Researcher: The surface this minibinder covers is a helix, a neighbouring strand and the loops around them, on a DUF835 domain-containing protein from Thermococci.

The target sequence is: MLNMFKSNRNQKRDSNLNCKVIHYSELSEILSIFSEEEKIMITREPPKEETNTIYFWLSKVEHPNAISPTKLYILEEAVRAALKDNKGKVIIFDAFEYIKVENGTTAALRFVGKLRDMALLSNSKFVISVSDALDEREKAFLKRIIDE

The starting binder is: DNEVDASLASFPDHPNEYAIFLLIKIDGIYNYLIKVFKLDPSLSKKEADKIAEKIFEKGVKELIKELKKDYDVEVSKSKEGNVIAYRIDLKKLN

Predicted starting complex, target first:
């Protein structure tokens, strides 16, 4: 059961929502809602210190902990492996612009749809963090994918 | 609890390419390692899958041998679709 308390400001349960688009400035607040063990981070940065959070670091660097941003099929299976225990996770995706640049917008949006579906099928939540660099058309498509 | 999850994935749209995922939780710290490899493209998918599975199984056996130096291990295996997985639960020996 939730250890989190319901509060007006920190109630992360929006009506009917297991998935959400946020601005990157909201990210630290959203992260504080969840325990370290609940989180799966997909980021452009490696973890800064030892942690209970699973990090999938997107980088072209040759490193055992890095996943190439052009090999989204590998990232997909890494996330699927991390969701396997069915204990409910929150996937925090803070790398959309990067995979867009590396794969093109259509492939990036399709991949986001896959992650959303994987989260819903595993009783998990999906949060995607975006910046102001995303144009209005891309934001609209992204929100449609997340909300639908 | 301490555990290791090891898996091998194949990719239908990327024949003969494989990834091994190793997710390690020891003393509350999560780490993961990923190894991507390709086998000879002249191999059929069935032949390549068998070779990849043998490479993976050998690595898992060696990993379990090393873990048994410090832990009692309990191992379960699953195979679903394009993924073979081992869950290795660890309990300290003392």
């Amino acid at each position: 059961m939730l250890n989190m308390f319901k509060s007006n400001r920190n109630q992360k349960r929006d009506s009917n929502l297991n998935c959400k688009v946020i601005h990157y400035s909201e990210l630290s607040e959203i992260l504080s809602i969840f325990s370290e063990e609940e989180k799966i981070m997909i980021t452009r940065e490696p973890p800064k210190e030892e942690t209970n959070t699973i990090y999938f670091w997107l980088s072209k660097v040759e490193h055992p902990n890095a996943i190439s941003p052009t090999k989204l099929y590998i990232l997909e299976e890494a996330v699927r492996a991390a969701l396997k225990d069915n204990k409910g996770k929150v996937i925090i995706f803070d790398a959309f612009e990067y995979i867009k640049v590396e794969n093109g917008t259509t492939a990036a949006l399709r991949f986001v749809g896959k992650l959303r579906d994987m989260a819903l099928l595993s009783n998990s939540k999906f949060v995607i963090s975006v910046s102001d660099a995303l144009d209005e058309r891309e934001k609209a498509f992204l929100k449609r994918i997340i909300d639908e | 609890d301490n555990e290791v999850d090891a898996s091998l994935a194949s990719f239908p749209d990327h024949p003969n390419e494989y990834a091994i995922f190793l997710l390690i939780k020891i003393d509350g710290i999560y780490n993961y390692l990923i190894k991507v490899f390709k086998l000879d493209p002249s191999l059929s998918k069935k032949e390549a899958d068998k070779i990849a599975e043998k490479i993976f199984e050998k690595g898992v056996k060696e990993l379990i041998k090393e873990l048994k130096k410090d832990y009692d291990v309990e191992v379960s295996k699953s195979k679903e679709g394009n993924v073979i997985a081992y869950r290795i639960d660890l309990k300290k020996l003392n």

Modeller: Every structure and outcome here is a computed prediction, and none comes from a binding experiment. In the model, the binder's third strand makes backbone hydrogen bonds with target Thr51 and Pro64, while its Phe11 and Phe21 lie against the helix around target Ile74. Each round mutates the parent, meaning the best binder so far, and is compared with it.

Researcher: What does leucine 33 to tyrosine do?

Modeller: The prediction is essentially unchanged, so leucine stays. Either side chain at this third-strand position rests on target Pro64, and the ring appears to add nothing useful.

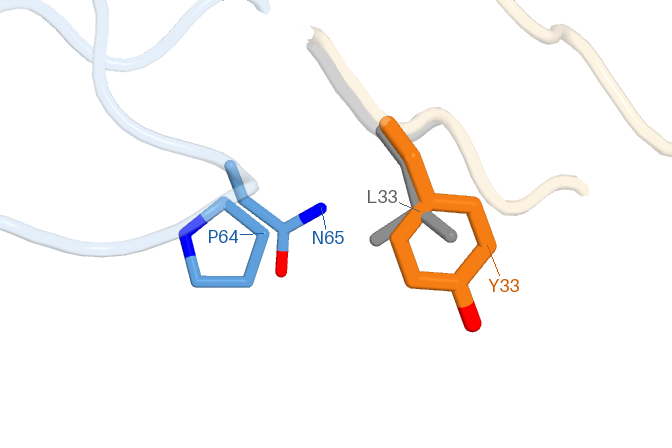
Leucine 33 to tyrosine near target Pro64 and Asn65, with the old side chain gray, the new one orange and target residues blue. The close-ups each come from a single predicted structure, whose polar contacts are dashed; the text goes by what most predictions agree on, which may be fewer bonds.

Researcher: And glycine 28 to proline?

Modeller: It is strongly disfavored by the calculation. This loop glycine only grazes target Thr51 and Asn52, yet with proline the binder cannot be placed reliably. The loop may need a backbone shape that glycine allows and proline's ring forbids.

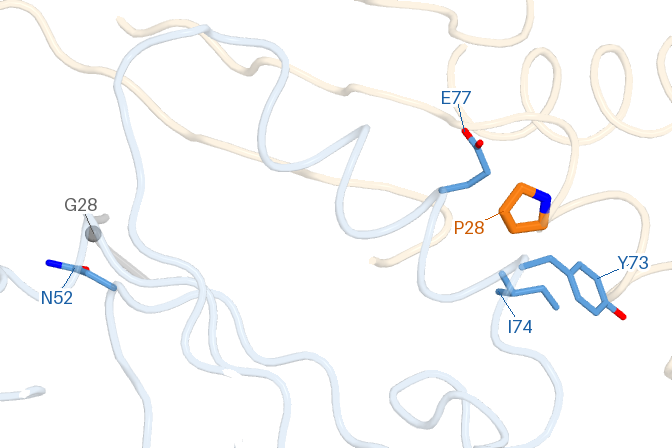
Glycine 28 to proline, laid onto the parent's pose, with target Asn52, Tyr73, Ile74 and Glu77.

Researcher: How about glutamate 3 to tyrosine?

Modeller: That variant is predicted to bind far more tightly and becomes the parent. Glutamate, in the first strand, has no lasting target contact, whereas tyrosine hydrogen-bonds to target Asn86. Binder Leu23 and Tyr30 also gain packing against target Ile54 and Thr53, respectively. Removing a negative charge near target Asp85 may help too, although binder Asp5 now sits close to that acid.

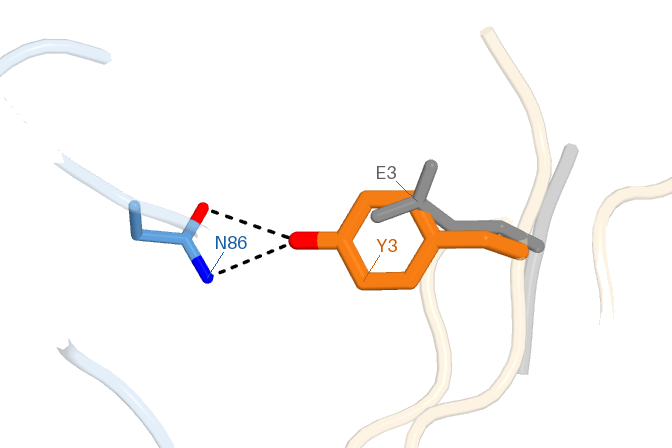
Glutamate 3 to tyrosine, with target Asn86.

Researcher: What about glutamate 17 to tyrosine with serine 78 to arginine?

Modeller: The pair comes out far behind in the prediction. In the second strand, Glu17 forms a salt bridge with target Lys71 and a hydrogen bond with target Tyr73, and tyrosine keeps neither. In the fourth, arginine trades serine's hydrogen bond to target Lys84 for contact between like charges. New salt bridges, from binder Arg78 to target Asp85 and binder Glu80 to target Lys84, apparently cannot compensate.

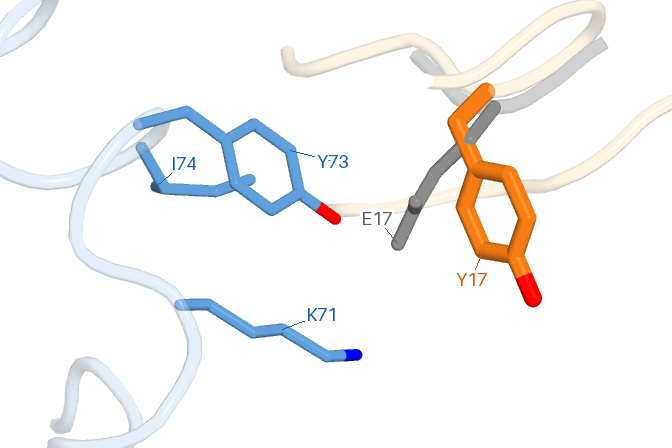
Glutamate 17 to tyrosine, with target Lys71, Tyr73 and Ile74.

Researcher: Phenylalanine 21 to tyrosine?

Modeller: It comes out level with the parent and is not kept. This second-strand ring still covers target Ile74, Glu77 and Ala78, adding a hydrogen bond to the backbone of Ile74. Target Glu77 gains contact with binder Val83 but loses it with binder Phe11, so the changes may cancel.

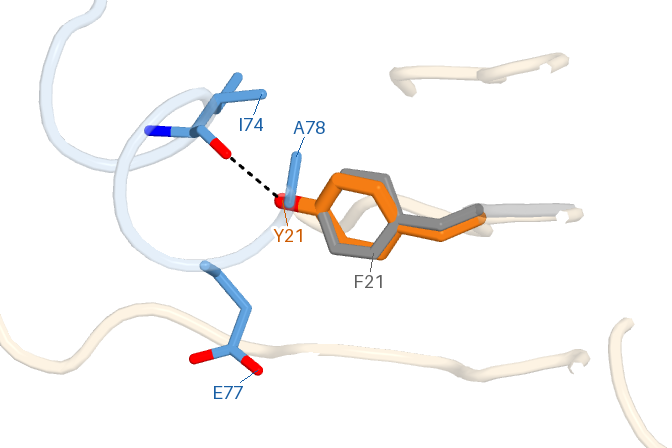
Phenylalanine 21 to tyrosine, with target Ile74, Glu77 and Ala78.

Researcher: What happens with arginine 87 to asparagine?

Modeller: Predicted affinity hardly moves, and arginine stays. The fifth strand's salt bridge to target Asp85 becomes a hydrogen bond, suggesting that a neutral polar partner serves about as well.

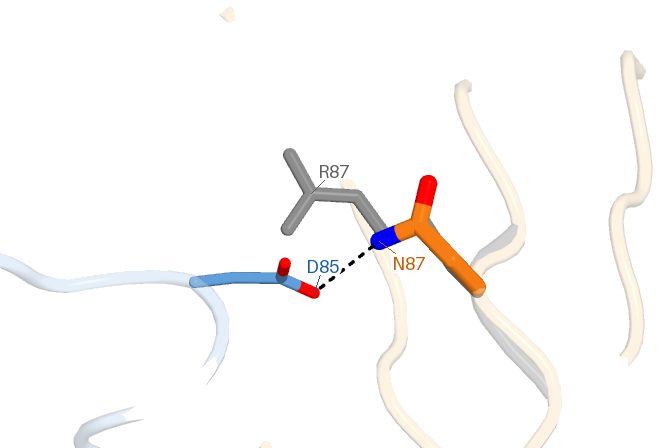
Arginine 87 to asparagine, with target Asp85.

Researcher: And histidine 14 to tryptophan?

Modeller: This mutation is expected to reduce affinity. Both rings lean on target Tyr73 from a binder loop, so the contacts don't explain the loss.

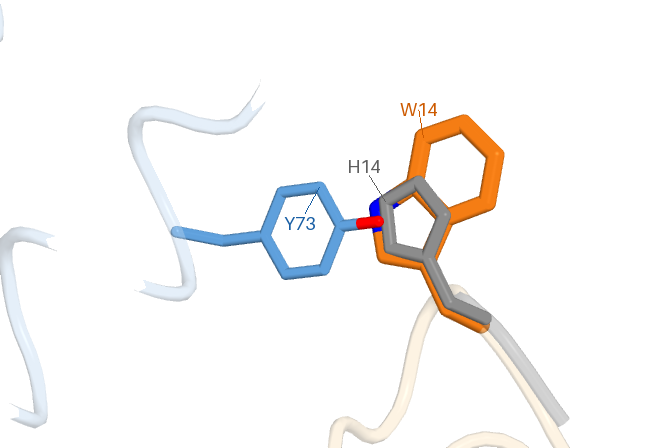
Histidine 14 to tryptophan, with target Tyr73.

Researcher: How does valine 36 to leucine fare with serine 78 to aspartate?

Modeller: The calculation disfavors them. Leucine keeps valine's third-strand contact with target Ile74, and aspartate replaces the hydrogen bond to target Lys84 with a salt bridge. Neither looks harmful from its contacts, and this round cannot separate their effects.

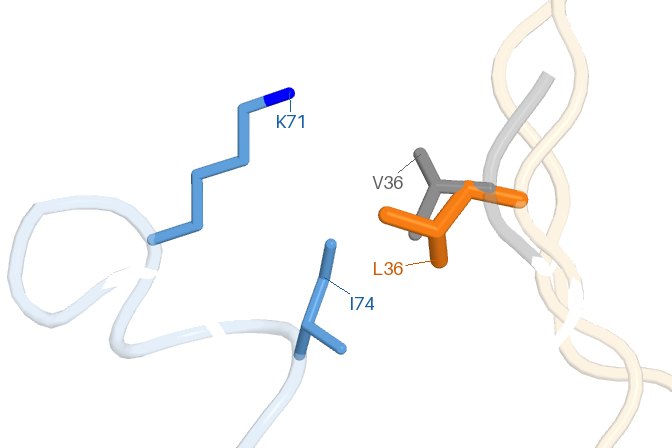
Valine 36 to leucine, with target Lys71 and Ile74.

Researcher: What about alanine 19 to methionine with tyrosine 30 to histidine?

Modeller: Together they come out ahead in the prediction, and both join Tyr3 in the parent. Alanine, in the second strand, scarcely reaches target Ile74, while the longer methionine lies against both it and target Glu77. Histidine keeps the third strand's backbone bond to target Thr51, loses contact with target Thr53, and adds hydrogen bonds to the side chain and backbone of target Asn52. Binder Phe21 also shifts from target Ile74 and Glu77 toward target Phe56 and Ala81. Fuller helix coverage, a better polar match to the loop, or both could explain the gain.

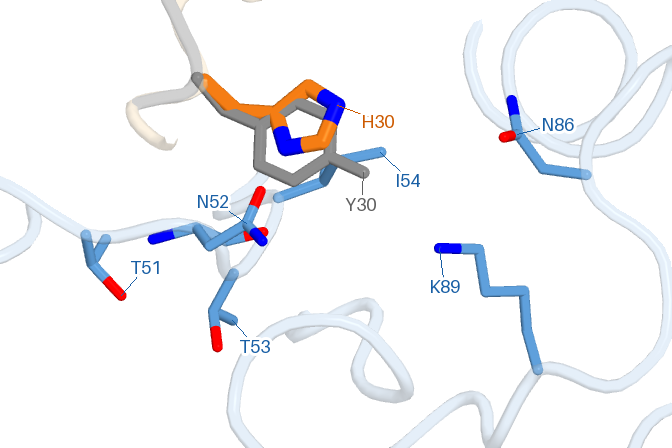
Tyrosine 30 to histidine, with target residues including Thr51, Asn52, Thr53 and Ile54.

Researcher: Tyrosine 32 to phenylalanine, plus valine 36 to serine?

Modeller: That design is predicted to bind more weakly. Phenylalanine still lies on target Tyr55, Phe56 and Asn65, but lacks the hydroxyl that ties this third-strand side chain to the target backbone. Small, polar serine gives up most of valine's contact with target Ile74. Either loss could matter.

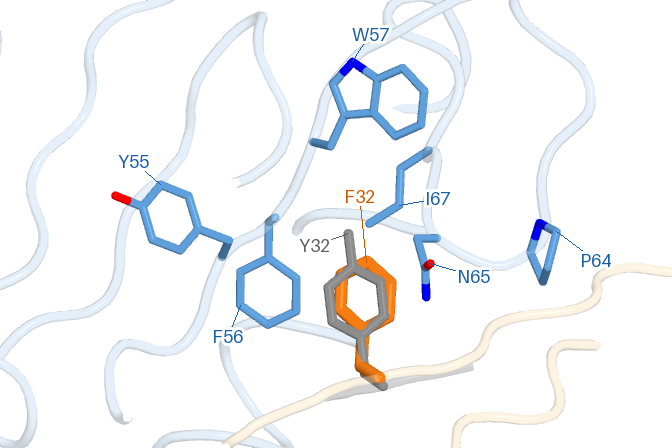
Tyrosine 32 to phenylalanine, with target residues including Tyr55, Phe56, Trp57 and Asn65.

Researcher: And phenylalanine 11 to methionine with serine 78 to tryptophan?

Modeller: They are expected to reduce affinity sharply. Methionine keeps the loop's contacts with target Tyr73, Ile74 and Glu77, but tryptophan loses the hydrogen bond to target Lys84 and makes little contact despite its size. Binder Glu17 also loses its salt bridge, and binder Met19 leaves target Ile74, suggesting a wider disturbance.

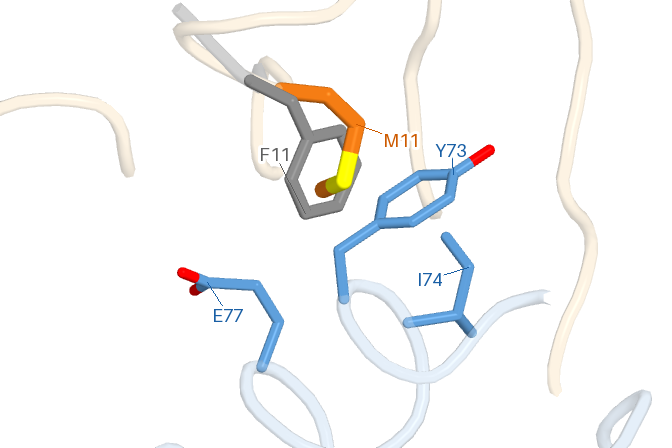
Phenylalanine 11 to methionine, with target Tyr73, Ile74 and Glu77.

Researcher: What comes of methionine 19 to arginine with alanine 85 to tryptophan?

Modeller: The prediction puts them far behind. Arginine forms a salt bridge with target Glu77 but abandons target Ile74. In the fifth strand, tryptophan meets target Ala81 and Lys84, where alanine makes almost no contact. Meanwhile binder Phe21 loses target Ala78, and binder Tyr32 loses its bond to the backbone of target Tyr55. The new contacts seem to come at the expense of the existing fit.

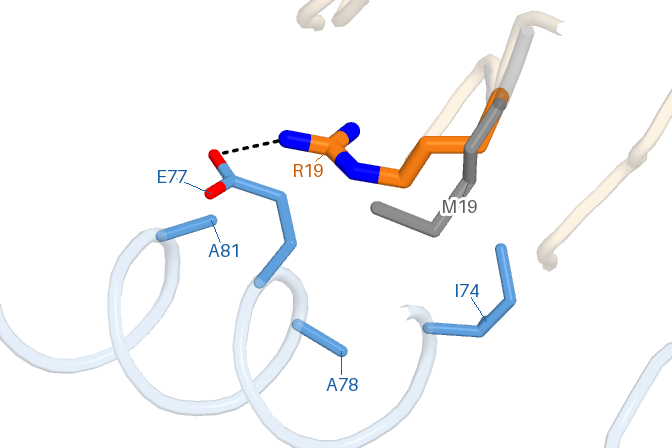
Methionine 19 to arginine, with target Ile74, Glu77, Ala78 and Ala81.

Researcher: What about phenylalanine 21 to tyrosine on this parent, with isoleucine 29 to asparagine?

Modeller: The combination is heavily disfavored by the calculation. Tyrosine keeps target Phe56 and Ala81 but loses Ala78. Asparagine, in the third strand, still touches target Glu50 and adds a hydrogen bond to the backbone of target Thr51. Since tyrosine alone is neutral on the earlier parent, either losing isoleucine is costly or the hydroxyl may suit the ring's new, less polar surroundings poorly.

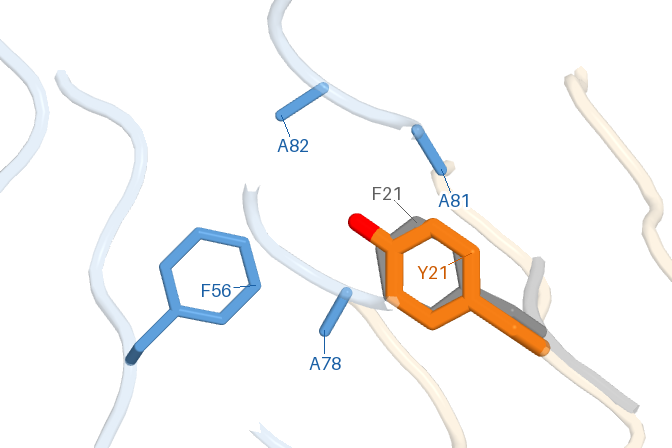
Phenylalanine 21 to tyrosine, with target Phe56, Ala78, Ala81 and Ala82.

Researcher: Glutamate 17 to phenylalanine with isoleucine 29 to leucine?

Modeller: Weaker binding is predicted. Leucine retains contact with target Glu50 and adds Thr51, but phenylalanine only brushes target Lys71 and Tyr73. Losing glutamate's salt bridge and hydrogen bond is the likelier cause, as with tyrosine there, though neither round isolates it.

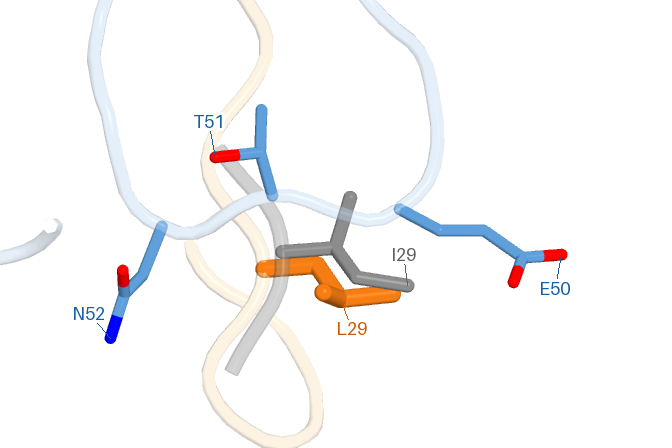
Isoleucine 29 to leucine, with target Glu50, Thr51 and Asn52.

Researcher: And glycine 28 to serine with valine 83 to arginine?

Modeller: This variant falls far behind in the prediction, with no dependable bound arrangement. In the parent, fifth-strand Val83 only skims target Glu77. Both replacements of binder Gly28 leave the pose uncertain, which fits a need for glycine, but arginine could contribute here.

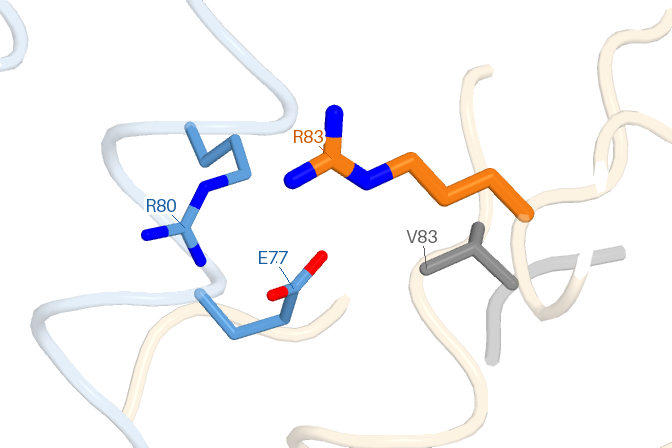
Valine 83 to arginine, laid onto the parent's pose, with target Glu77 and Arg80.

Researcher: How about phenylalanine 21 to leucine with valine 36 to methionine?

Modeller: The two are expected to reduce affinity. Methionine still meets target Ile74, but leucine keeps only target Ala78 of the ring's partners. Binder Leu23 takes up target Phe56 and Ala81 while leaving Ile54, perhaps filling the gap. Binder Glu17 loses its salt bridge, and binder His30 its bond to the backbone of target Asn52.

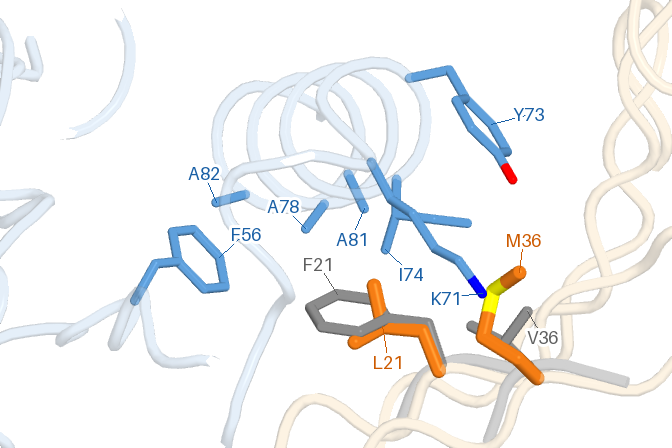
Phenylalanine 21 to leucine and valine 36 to methionine, with target residues including Phe56, Ile74, Ala78 and Ala81.

Researcher: What does serine 7 to arginine do?

Modeller: The calculation shows no real preference, so serine stays. Arginine reaches from the first strand onto target Ala81, which serine hardly contacts, and binder Tyr32 picks up target Pro47, without evident benefit.

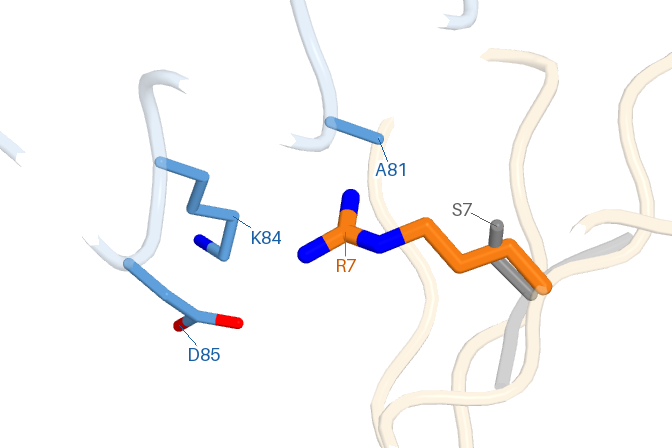
Serine 7 to arginine, with target Ala81, Lys84 and Asp85.

Researcher: And lysine 25 to asparagine with valine 36 to tryptophan?

Modeller: That pair is predicted to bind much more weakly. Second-strand position 25 has only marginal contact with target Asn52 either way. Tryptophan still touches target Ile74, but the salt bridge from binder Glu17 to target Lys71 disappears. The bulky ring may crowd that corner, although the other mutation cannot be cleared.

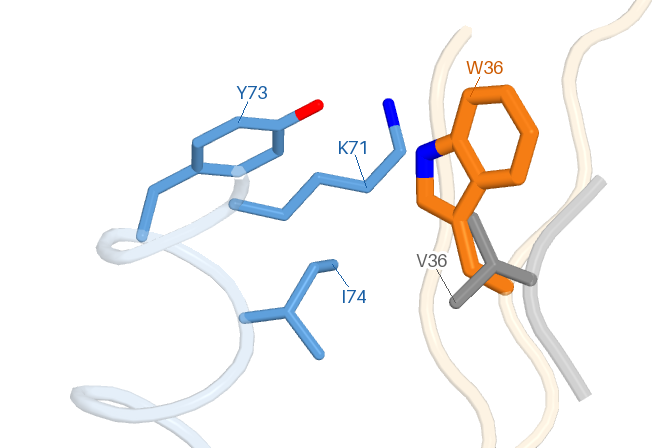
Valine 36 to tryptophan, with target Lys71, Tyr73 and Ile74.

Researcher: Which design is best overall?

Modeller: The one carrying glutamate 3 to tyrosine, alanine 19 to methionine and tyrosine 30 to histidine. It comes out far ahead of the start in the prediction, with a confidently modelled interface.

Its sequence is: DNYVDASLASFPDHPNEYMIFLLIKIDGIHNYLIKVFKLDPSLSKKEADKIAEKIFEKGVKELIKELKKDYDVEVSKSKEGNVIAYRIDLKKLN

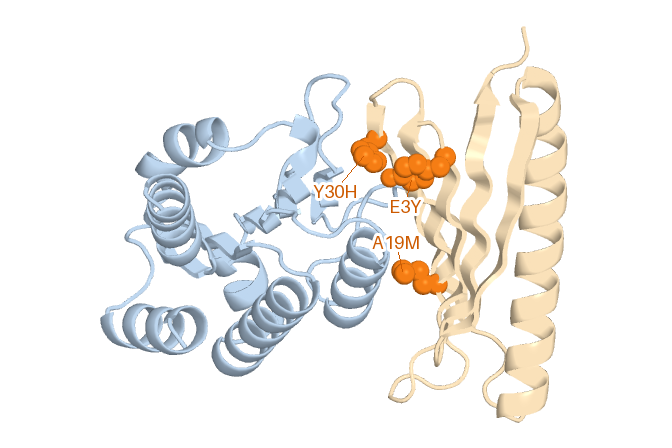
The whole final complex, with the target pale blue, the binder pale orange and side chains that differ from the start as orange spheres.

Researcher: So what does this target want from a binder?

Modeller: The predictions favor hydrophobic cover over the target's helix and adjacent strand, from binder Phe11, Met19, Phe21, Leu23 and a compact Val36. Polar anchors surround it: binder Glu17 pairs with target Lys71, binder Ser78 with target Lys84, and binder His30 with target Asn52, while the hydroxyl of binder Tyr32 and the third strand's backbone bond to the target backbone. Much of this rests on paired mutations, so individual contributions are inferred. Tyrosine at binder position 3 is the one gain isolated, although its bond to target Asn86 does not persist in the final model.

The predictions also favor keeping binder Gly28 and His14. They go against designs that put an aromatic ring at position 17, enlarge Val36 or make it polar, or give position 78 charge or bulk. An added salt bridge or hydrogen bond alone is no assurance of tighter predicted binding.